Side chains at the interface of a minibinder and a DUF2247 protein

We start with a 64-residue minibinder set against a DUF2247 family protein from Bacillales, or possibly one domain of it. All complexes here are models, and the binding outcomes are predictions drawn from them, not measurements.

Target: MYKTEIITKNGFDCNWSTLFIGRQFNLISALEVTNYAVKYLENNPNANNELMLELAWEQEEVKVDNILESITSDSSSEDMKREYHKWLYSTVKETYSHSSDEDIFEEIENIFSIFNTPENMYDFFRKVSDAFYYPHDSKNTIKELVEEFLETEKELIFK

Starting binder: SSSRRRRSGSSSEDEEEERAEYVERLRRVIAIIRRQLRANPGDGEVVRTLSRFLARVLAKLAAA

Co-folded model of the target and the binder:
């Protein structure tokens, strides 16, 4: 599992909807959400919110997820799509930054699975597979393919 | 921690650490609530709500 740090180190804002999407794809632990709630309330003393207070000391994973869903219930579909792309960008970048050339295709395959085989990754995944198995015939290196994918995802975050 | 506890390899050492972390979280939540109470002395609904929360968290801490 990841920490919310992989979001913020890329310059993205981490908010309640970020946490909700992270939980939906099992990218962060319930403890990460609880720790965020404590820090949020410490830094926002005027945030008089019963759900956030309850979340800050909740121990049960199912209850954490239910409270978080309630906190984010009025977020738009477009807000949730933006948070999804923050996670996709950040996990691909984190993986690429730490993977060897031997492991990179399997690691990208794992990300593809974690995000439930998203259609917007189909071209990227196919191209990386081709470059990994047939490097002599590939127009682009895996590095170039990853960089192009990350640029595309970043545009979706800031549109 | 003592080397005796480490050599036993007991999960009770992990449980004690988890409990200590939870106790510390409860203390931080109590501090948050008390700060919010000090900031809102004239708002009767806020005071009542926060006082009920505080009582619940204090009870949990005492049981820990």
């Amino acid at each position: 599992m990841y920490k919310t740090e992989i979001i913020t180190k890329n310059g993205f804002d981490c908010n309640w909807s970020t946490l909700f999407i992270g939980r939906q794809f099992n990218l962060i632990s319930a403890l990460e959400v609880t720790n965020y709630a404590v820090k949020y309330l410490e830094n926002n003393p005027n945030a008089n919110n019963e759900l956030m207070l309850e979340l800050a000391w909740e121990q049960e994973e199912v209850k954490v997820d239910n409270i978080l869903e309630s906190i984010t219930s009025d977020s738009s579909s477009e807000d949730m799509k933006r948070e999804y792309h923050k996670w996709l960008y950040s996990t691909v970048k984190e993986t690429y930054s730490h993977s060897s050339d031997e492991d990179i295709f399997e690691e990208i395959e794992n990300i593809f699975s974690i995000f439930n085989t998203p259609e917007n990754m189909y071209d990227f995944f196919r191209k990386v597979s081709d470059a990994f198995y047939y490097p002599h015939d590939s127009k682009n290196t895996i590095k170039e393919l990853v960089e192009e994918f990350l640029e595309t995802e970043k545009e979706l975050i800031f549109k | 921690s003592s080397s005796r506890r480490r050599r036993s390899g007991s999960s009770s050492e992990d449980e004690e650490e988890e409990r200590a972390e939870y106790v510390e979280r409860l203390r931080r939540v109590i501090a948050i609530i008390r700060r919010q109470l000090r900031a809102n002395p004239g708002d009767g609904e806020v005071v009542r709500t926060l006082s009920r929360f505080l009582a619940r968290v204090l009870a949990k801490l005492a049981a820990a």

The binder lies on the target with two helices. On the first, Y22 and L26 meet the target's W57, and R25, R28, V29 and I32 cover a patch that includes the target's V38 and A56. R28 also forms a salt bridge with the target's E42, while R35 and Q36 hydrogen bond to target backbone. On the second helix, F53 rests on the target's E50, L53 and E54, and R56, V57 and K60 gather around its W57. Each mutant is compared with the parent sequence, the best design up to that point.

If L26→Y + R56→E is introduced into the binder, predicted binding weakens greatly. Y26 keeps leucine's contact with the target's W57 and adds a hydrogen bond to its Q59. E56, however, cannot keep arginine's salt bridge to the target's E54, and the binder's R25 loses its bond to target N35. Either the bulkier ring or the charge reversal could be responsible.

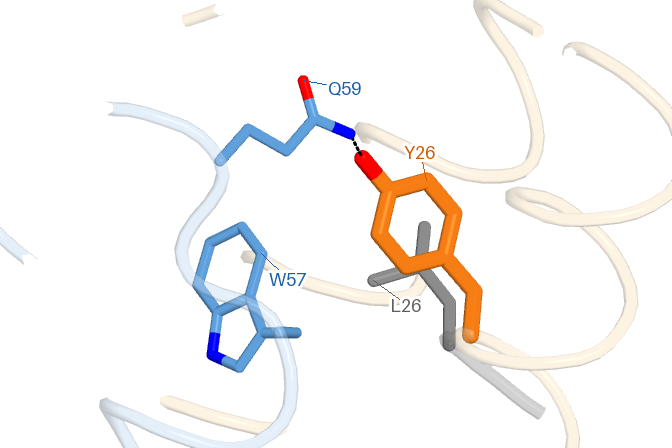
L26→Y beside the target's W57 and Q59, with the old side chain gray, the new one orange and target residues blue. The close-ups each come from a single predicted structure, whose polar contacts are dashed; only those that persist from model to model count as bonds in the text.

The Y22→H + R28→I + I33→V + F53→W mutant's modelled grip is far looser than before. H22 bonds to the target's Q59 instead of the W57 backbone, and V33, like isoleucine, hardly reaches the target. W53 shifts toward target W57 and bonds to E54. Uncharged I28 gives up both the salt bridge to target E42 and the packing on V38, a plausible cost, though the mutations cannot be separated.

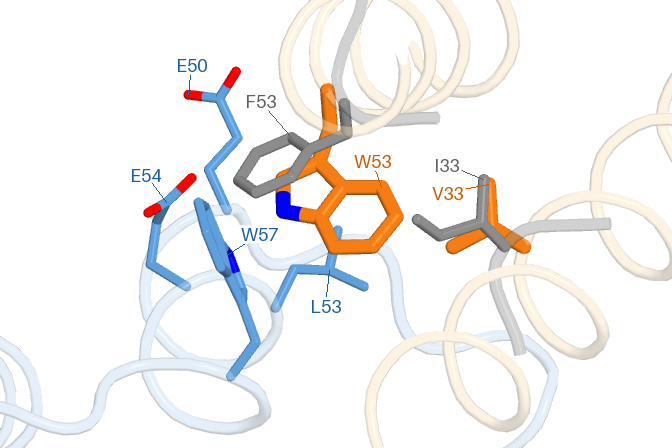
F53→W and I33→V with the target's E50, L53, E54 and W57.

Against the parent sequence, the A39→I + F53→L mutant wins on predicted affinity. Alanine had no steady contact, whereas the longer I39 reaches the target's P45, a good nonpolar partner. The binder's L53 trades contact with target E54 for W57. Its I33 now meets target L53, and its R25 leaves target N35 to bond with the backbone of A56 and E58. Both mutations are carried forward into the new parent sequence.

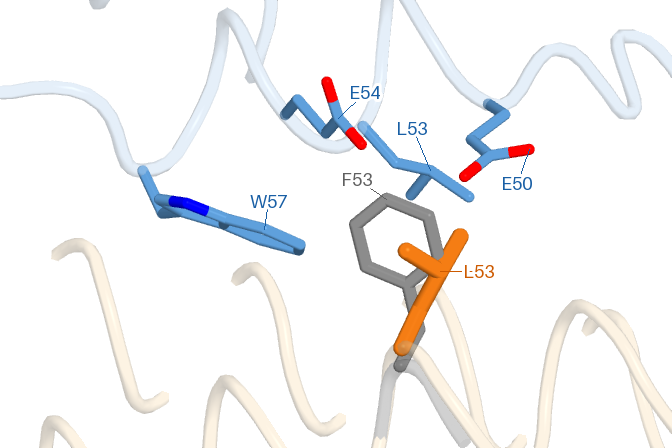
F53→L among the target's E50, L53, E54 and W57.

For R35→T + R48→A, the prediction is essentially no change from the parent sequence. Short T35 loses arginine's bond to the target's E42 backbone and only grazes P45, while the binder's I39 gains contact with target N46. Position 48 has no steady contact either way. A hydrogen bond in a model can evidently be dispensable.

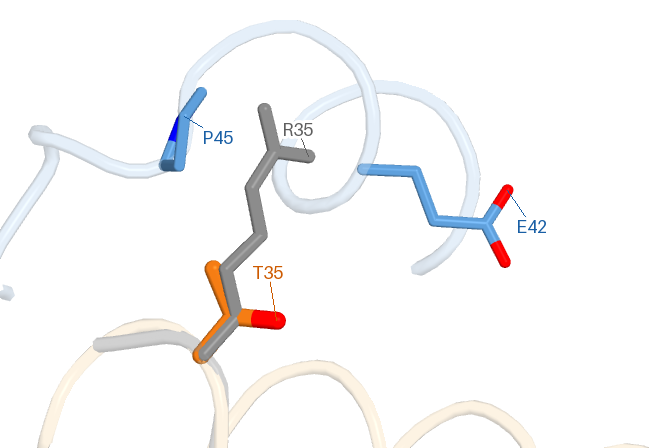
R35→T near the target's E42 and P45.

L50→I + R56→Q appears to impair binding in the model. Position 50 is only marginally in contact, as leucine or isoleucine. Q56 loses the salt bridge to the target's E54 and most of the packing on W57. That lost packing may matter, as may placing a beta-branched residue at 50, where it could fit the helix less well.

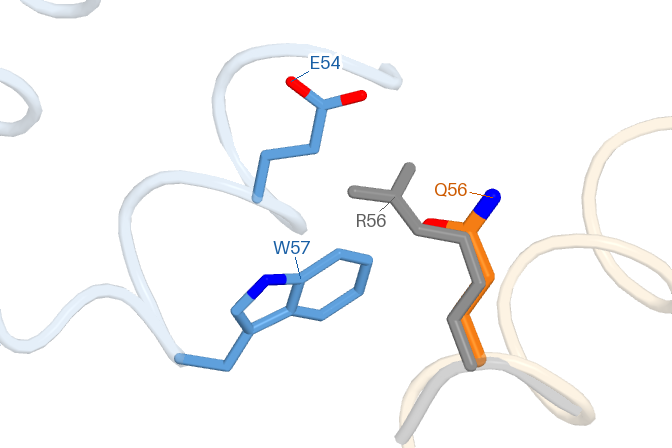
R56→Q beside the target's E54 and W57.

Following N40→F + R56→E + V57→A + L58→Q, computed affinity increases. F40, in the binder's loop, lies against the target's N46 and N48, where asparagine had no steady contact. E56 and the smaller A57 still touch target W57, and Q58 stays clear of the interface. The binder's R25 gains packing on target A56, while its L26 leaves W57. The gain comes despite losing the salt bridge to target E54, and no single mutation can claim it. All four enter the parent sequence.

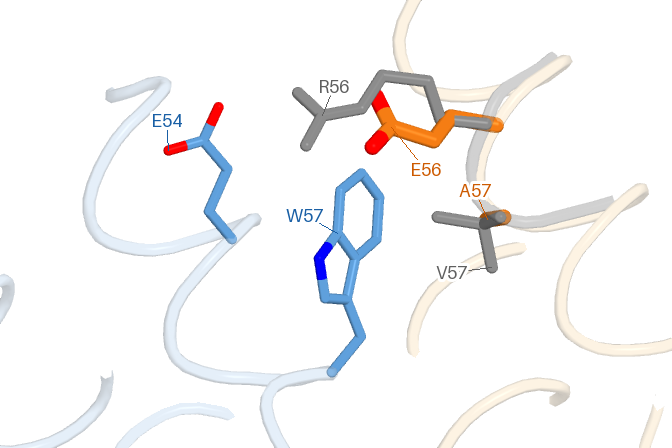
R56→E and V57→A with the target's E54 and W57.

If S3→P + E18→D + R35→T + E56→R is introduced, binding is expected to stay about the same. Positions 3 and 18 make no steady target contact. R56 restores the salt bridge to the target's E54, while T35 drops the bond to target E42 and the binder's R25 loses its bond to target E58. These changes may cancel, or each may matter little.

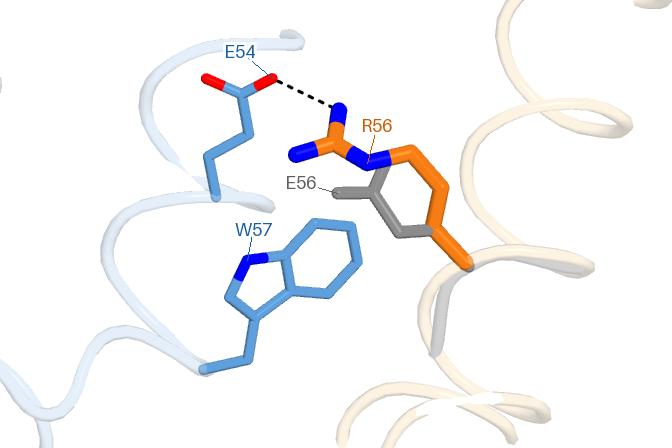
E56→R next to the target's E54 and W57.

The L53→F + E56→R mutant's predicted grip is no tighter or looser than before. F53 adds contact with the target's E54, and R56 again pairs with that glutamate, but the binder's R25 loses some hold on target A56 and E58. Both starting residues return without a net cost, which suggests that neither replacement is essential here.

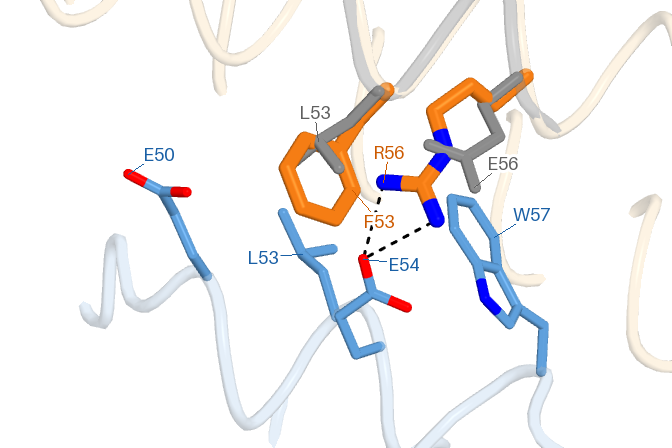
L53→F and E56→R with the target's E50, L53, E54 and W57.

Against the parent sequence, the R25→Q + R35→T mutant loses on predicted affinity. Q25 keeps contact with the target's V38 and the bond to the A56 backbone, but loses packing on T34 and A56 and the bond to E58. Since T35 has been tolerated before, position 25 is the likelier cause. Glutamine seems too short to do everything arginine does.

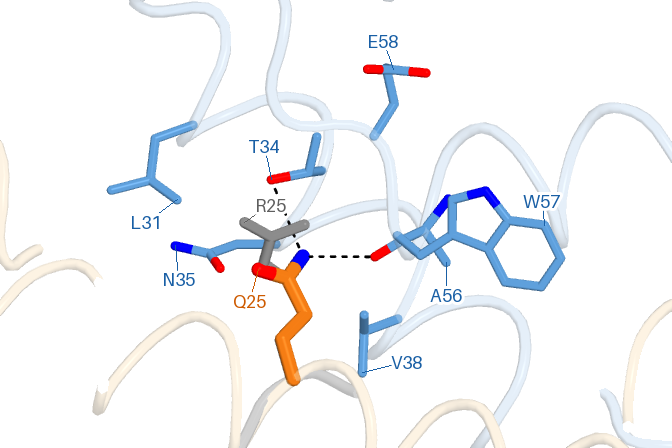
R25→Q among target residues including T34, V38, A56 and E58.

With R25→A + K60→H, the model shows a large regression from the parent sequence. A25 has no side chain donor for the target's backbone and scarcely reaches T34 and V38. H60 still lies on target W57. The binder's first helix seems to shift, with E18 and Y22 gaining contacts as V29 and R35 lose them. Removing the arginine probably costs most, although histidine may contribute.

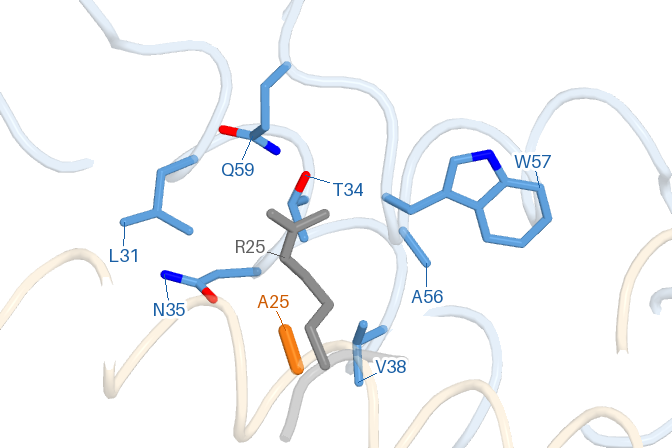
R25→A with target residues including T34, N35, V38 and A56.

F40→N + L53→M appears to have no real effect on modelled binding. Flexible, nonpolar M53 covers the same target residues as leucine, E50, L53 and W57. N40 gives up the contacts with target N46 and N48, so the phenylalanine looks less important than its packing suggests, unless methionine compensates.

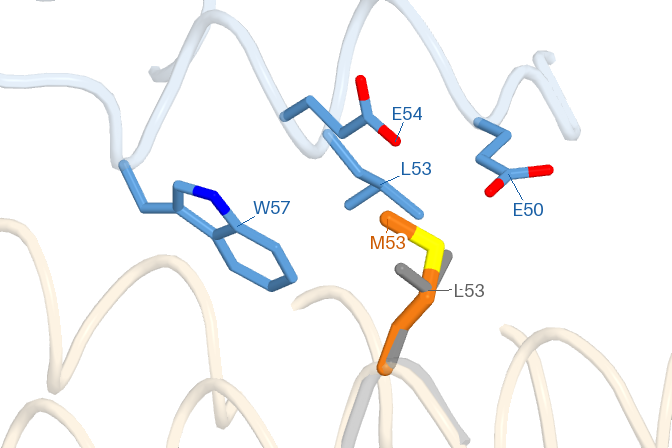
L53→M among the target's E50, L53, E54 and W57.

Predicted affinity decreases after I39→A + K60→E. A39 no longer reaches the target's P45, and the binder loses R25's backbone bonds and I33's packing, the very contacts that arrived alongside I39. This suggests that isoleucine helps seat the helix. E60 still touches target W57, but its negative charge near an acidic surface could also be costly.

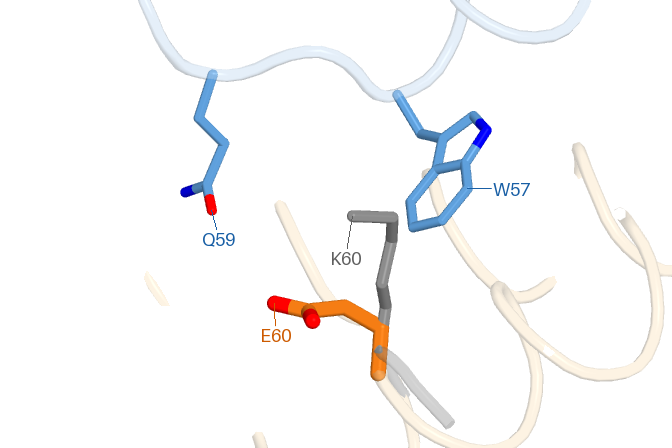
K60→E near the target's W57 and Q59.

If S11→T + R35→T is introduced, predicted binding holds roughly steady. Position 11 has no steady target contact, and T35 again lacks the bond to the target's E42 and barely meets P45. With nothing else changing at the interface, this is the clearest sign that the binder can spare R35.

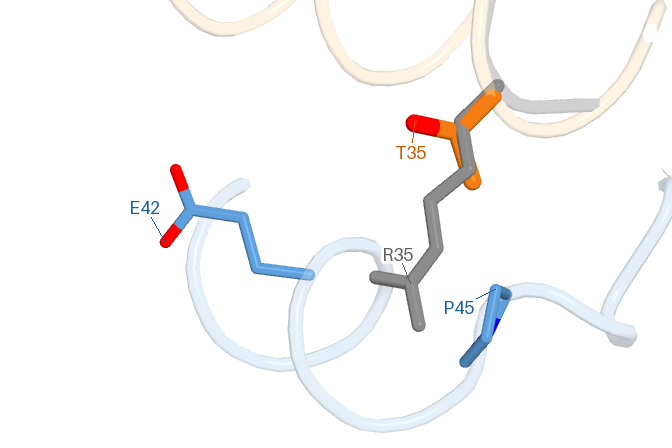
R35→T alongside the target's E42 and P45.

The R35→L + Q36→N mutant's computed grip is much looser than before. L35 loses the same contacts that threonine did. N36, one methylene shorter than glutamine, keeps a bond to the target's P45 backbone but misses A47. Farther along, the binder's I32 and R25 also lose contacts. Shortening position 36 is the likelier cause, though leucine at 35 is not tested alone.

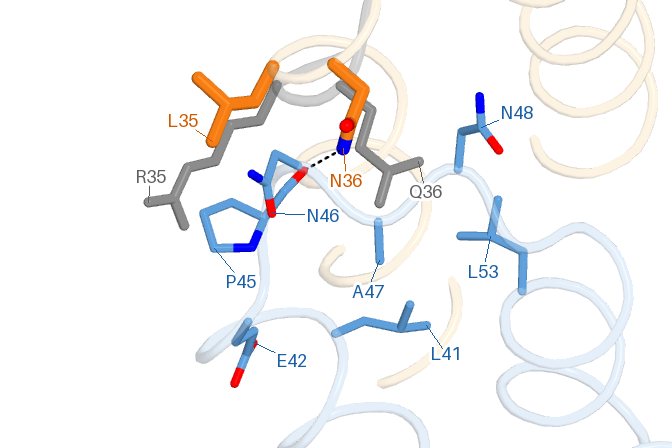
Q36→N and R35→L with target residues including E42, P45 and A47.

Against the parent sequence, the Y22→N + L50→K mutant loses heavily on predicted affinity. N22 still touches the target's Q59, and K50 adds a bond to its N48 and packing on its L53. Yet the binder's R25 loses its hold on target A56 and E58. Removing the aromatic ring may unsettle that end of the interface, or lysine may suit the nonpolar surroundings of position 50 poorly.

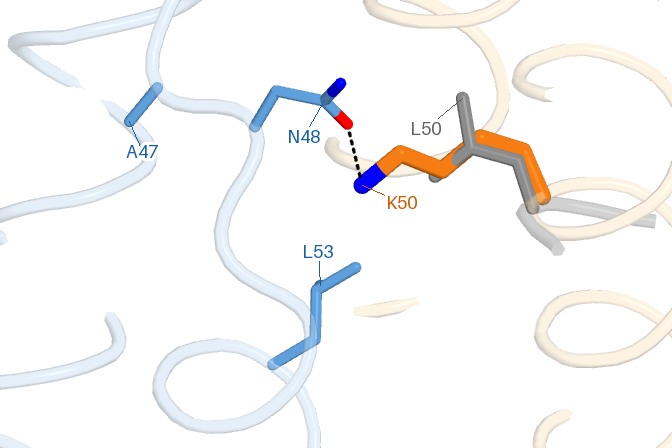
L50→K near the target's A47, N48 and L53.

For R25→E + R52→M, the prediction is a steep regression from the parent sequence. The model cannot place this mutant reliably, so its contacts are unknown. Chemically, glutamate cannot donate arginine's hydrogen bonds to the target's A56 and E58 backbone, and methionine cannot keep R52's salt bridge with target E50. Both also make the binder more negative against an acidic site.

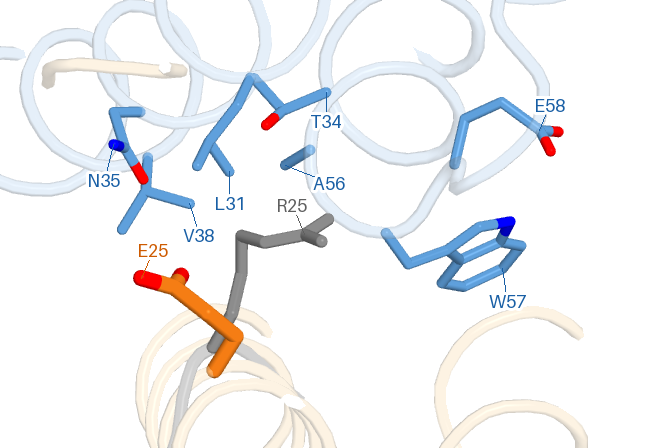
R25→E, laid onto the parent's pose, with target residues including V38, A56 and E58.

L53→M + E56→L appears to leave predicted binding about where it was. M53 keeps leucine's contacts with the target's E50, L53 and W57, and L56 lies on that tryptophan as glutamate did. Position 56 thus seems to accept acidic, basic or nonpolar side chains in this parent, all of them touching the ring.

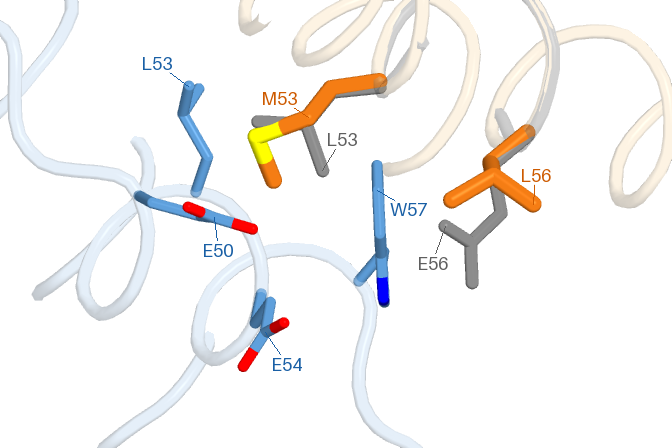
L53→M and E56→L with the target's E50, L53, E54 and W57.

The best design overall carries A39→I + N40→F + F53→L + R56→E + V57→A + L58→Q. It is predicted to bind better than the starting design, and its modelled interface is a confident one.

Final binder: SSSRRRRSGSSSEDEEEERAEYVERLRRVIAIIRRQLRIFPGDGEVVRTLSRLLAEAQAKLAAA

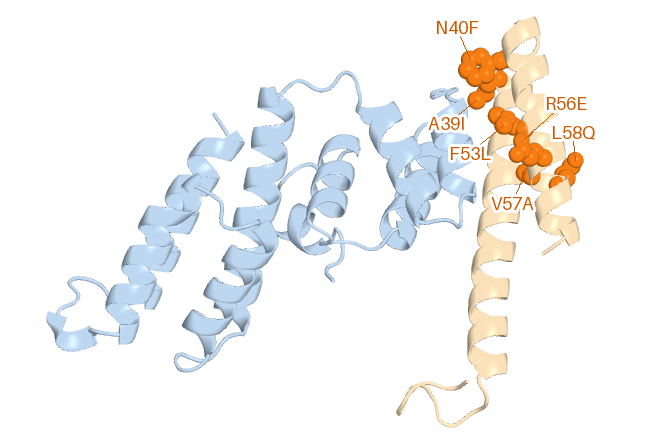
The whole final complex, with the target pale blue, the binder pale orange and the side chains that differ from the start as orange spheres.

What does this target want from a binder? The predictions favor arginine at 25 most consistently, with its long chain lying over the target's T34, V38 and A56 and its tip bonding to backbone. They favor a nonpolar strip of V29, I32, I33 and I39 running from the target's W57 to its P45, and glutamine at 36 to reach the backbone of the target's loop. Y22, R28, L50, R52 and K60 are also worth keeping, although each changes only in company with other mutations.

On the second helix, the predictions favor covering the target's L53 and W57. Leucine, methionine or phenylalanine serves at binder position 53, and position 56 needs no particular charge. Positions 35 and 40 show some freedom too. The changes to avoid are shortening the side chains at 25, 36 or 39, and stripping positive charge from 25, 28, 52 or 60, which face this acidic site.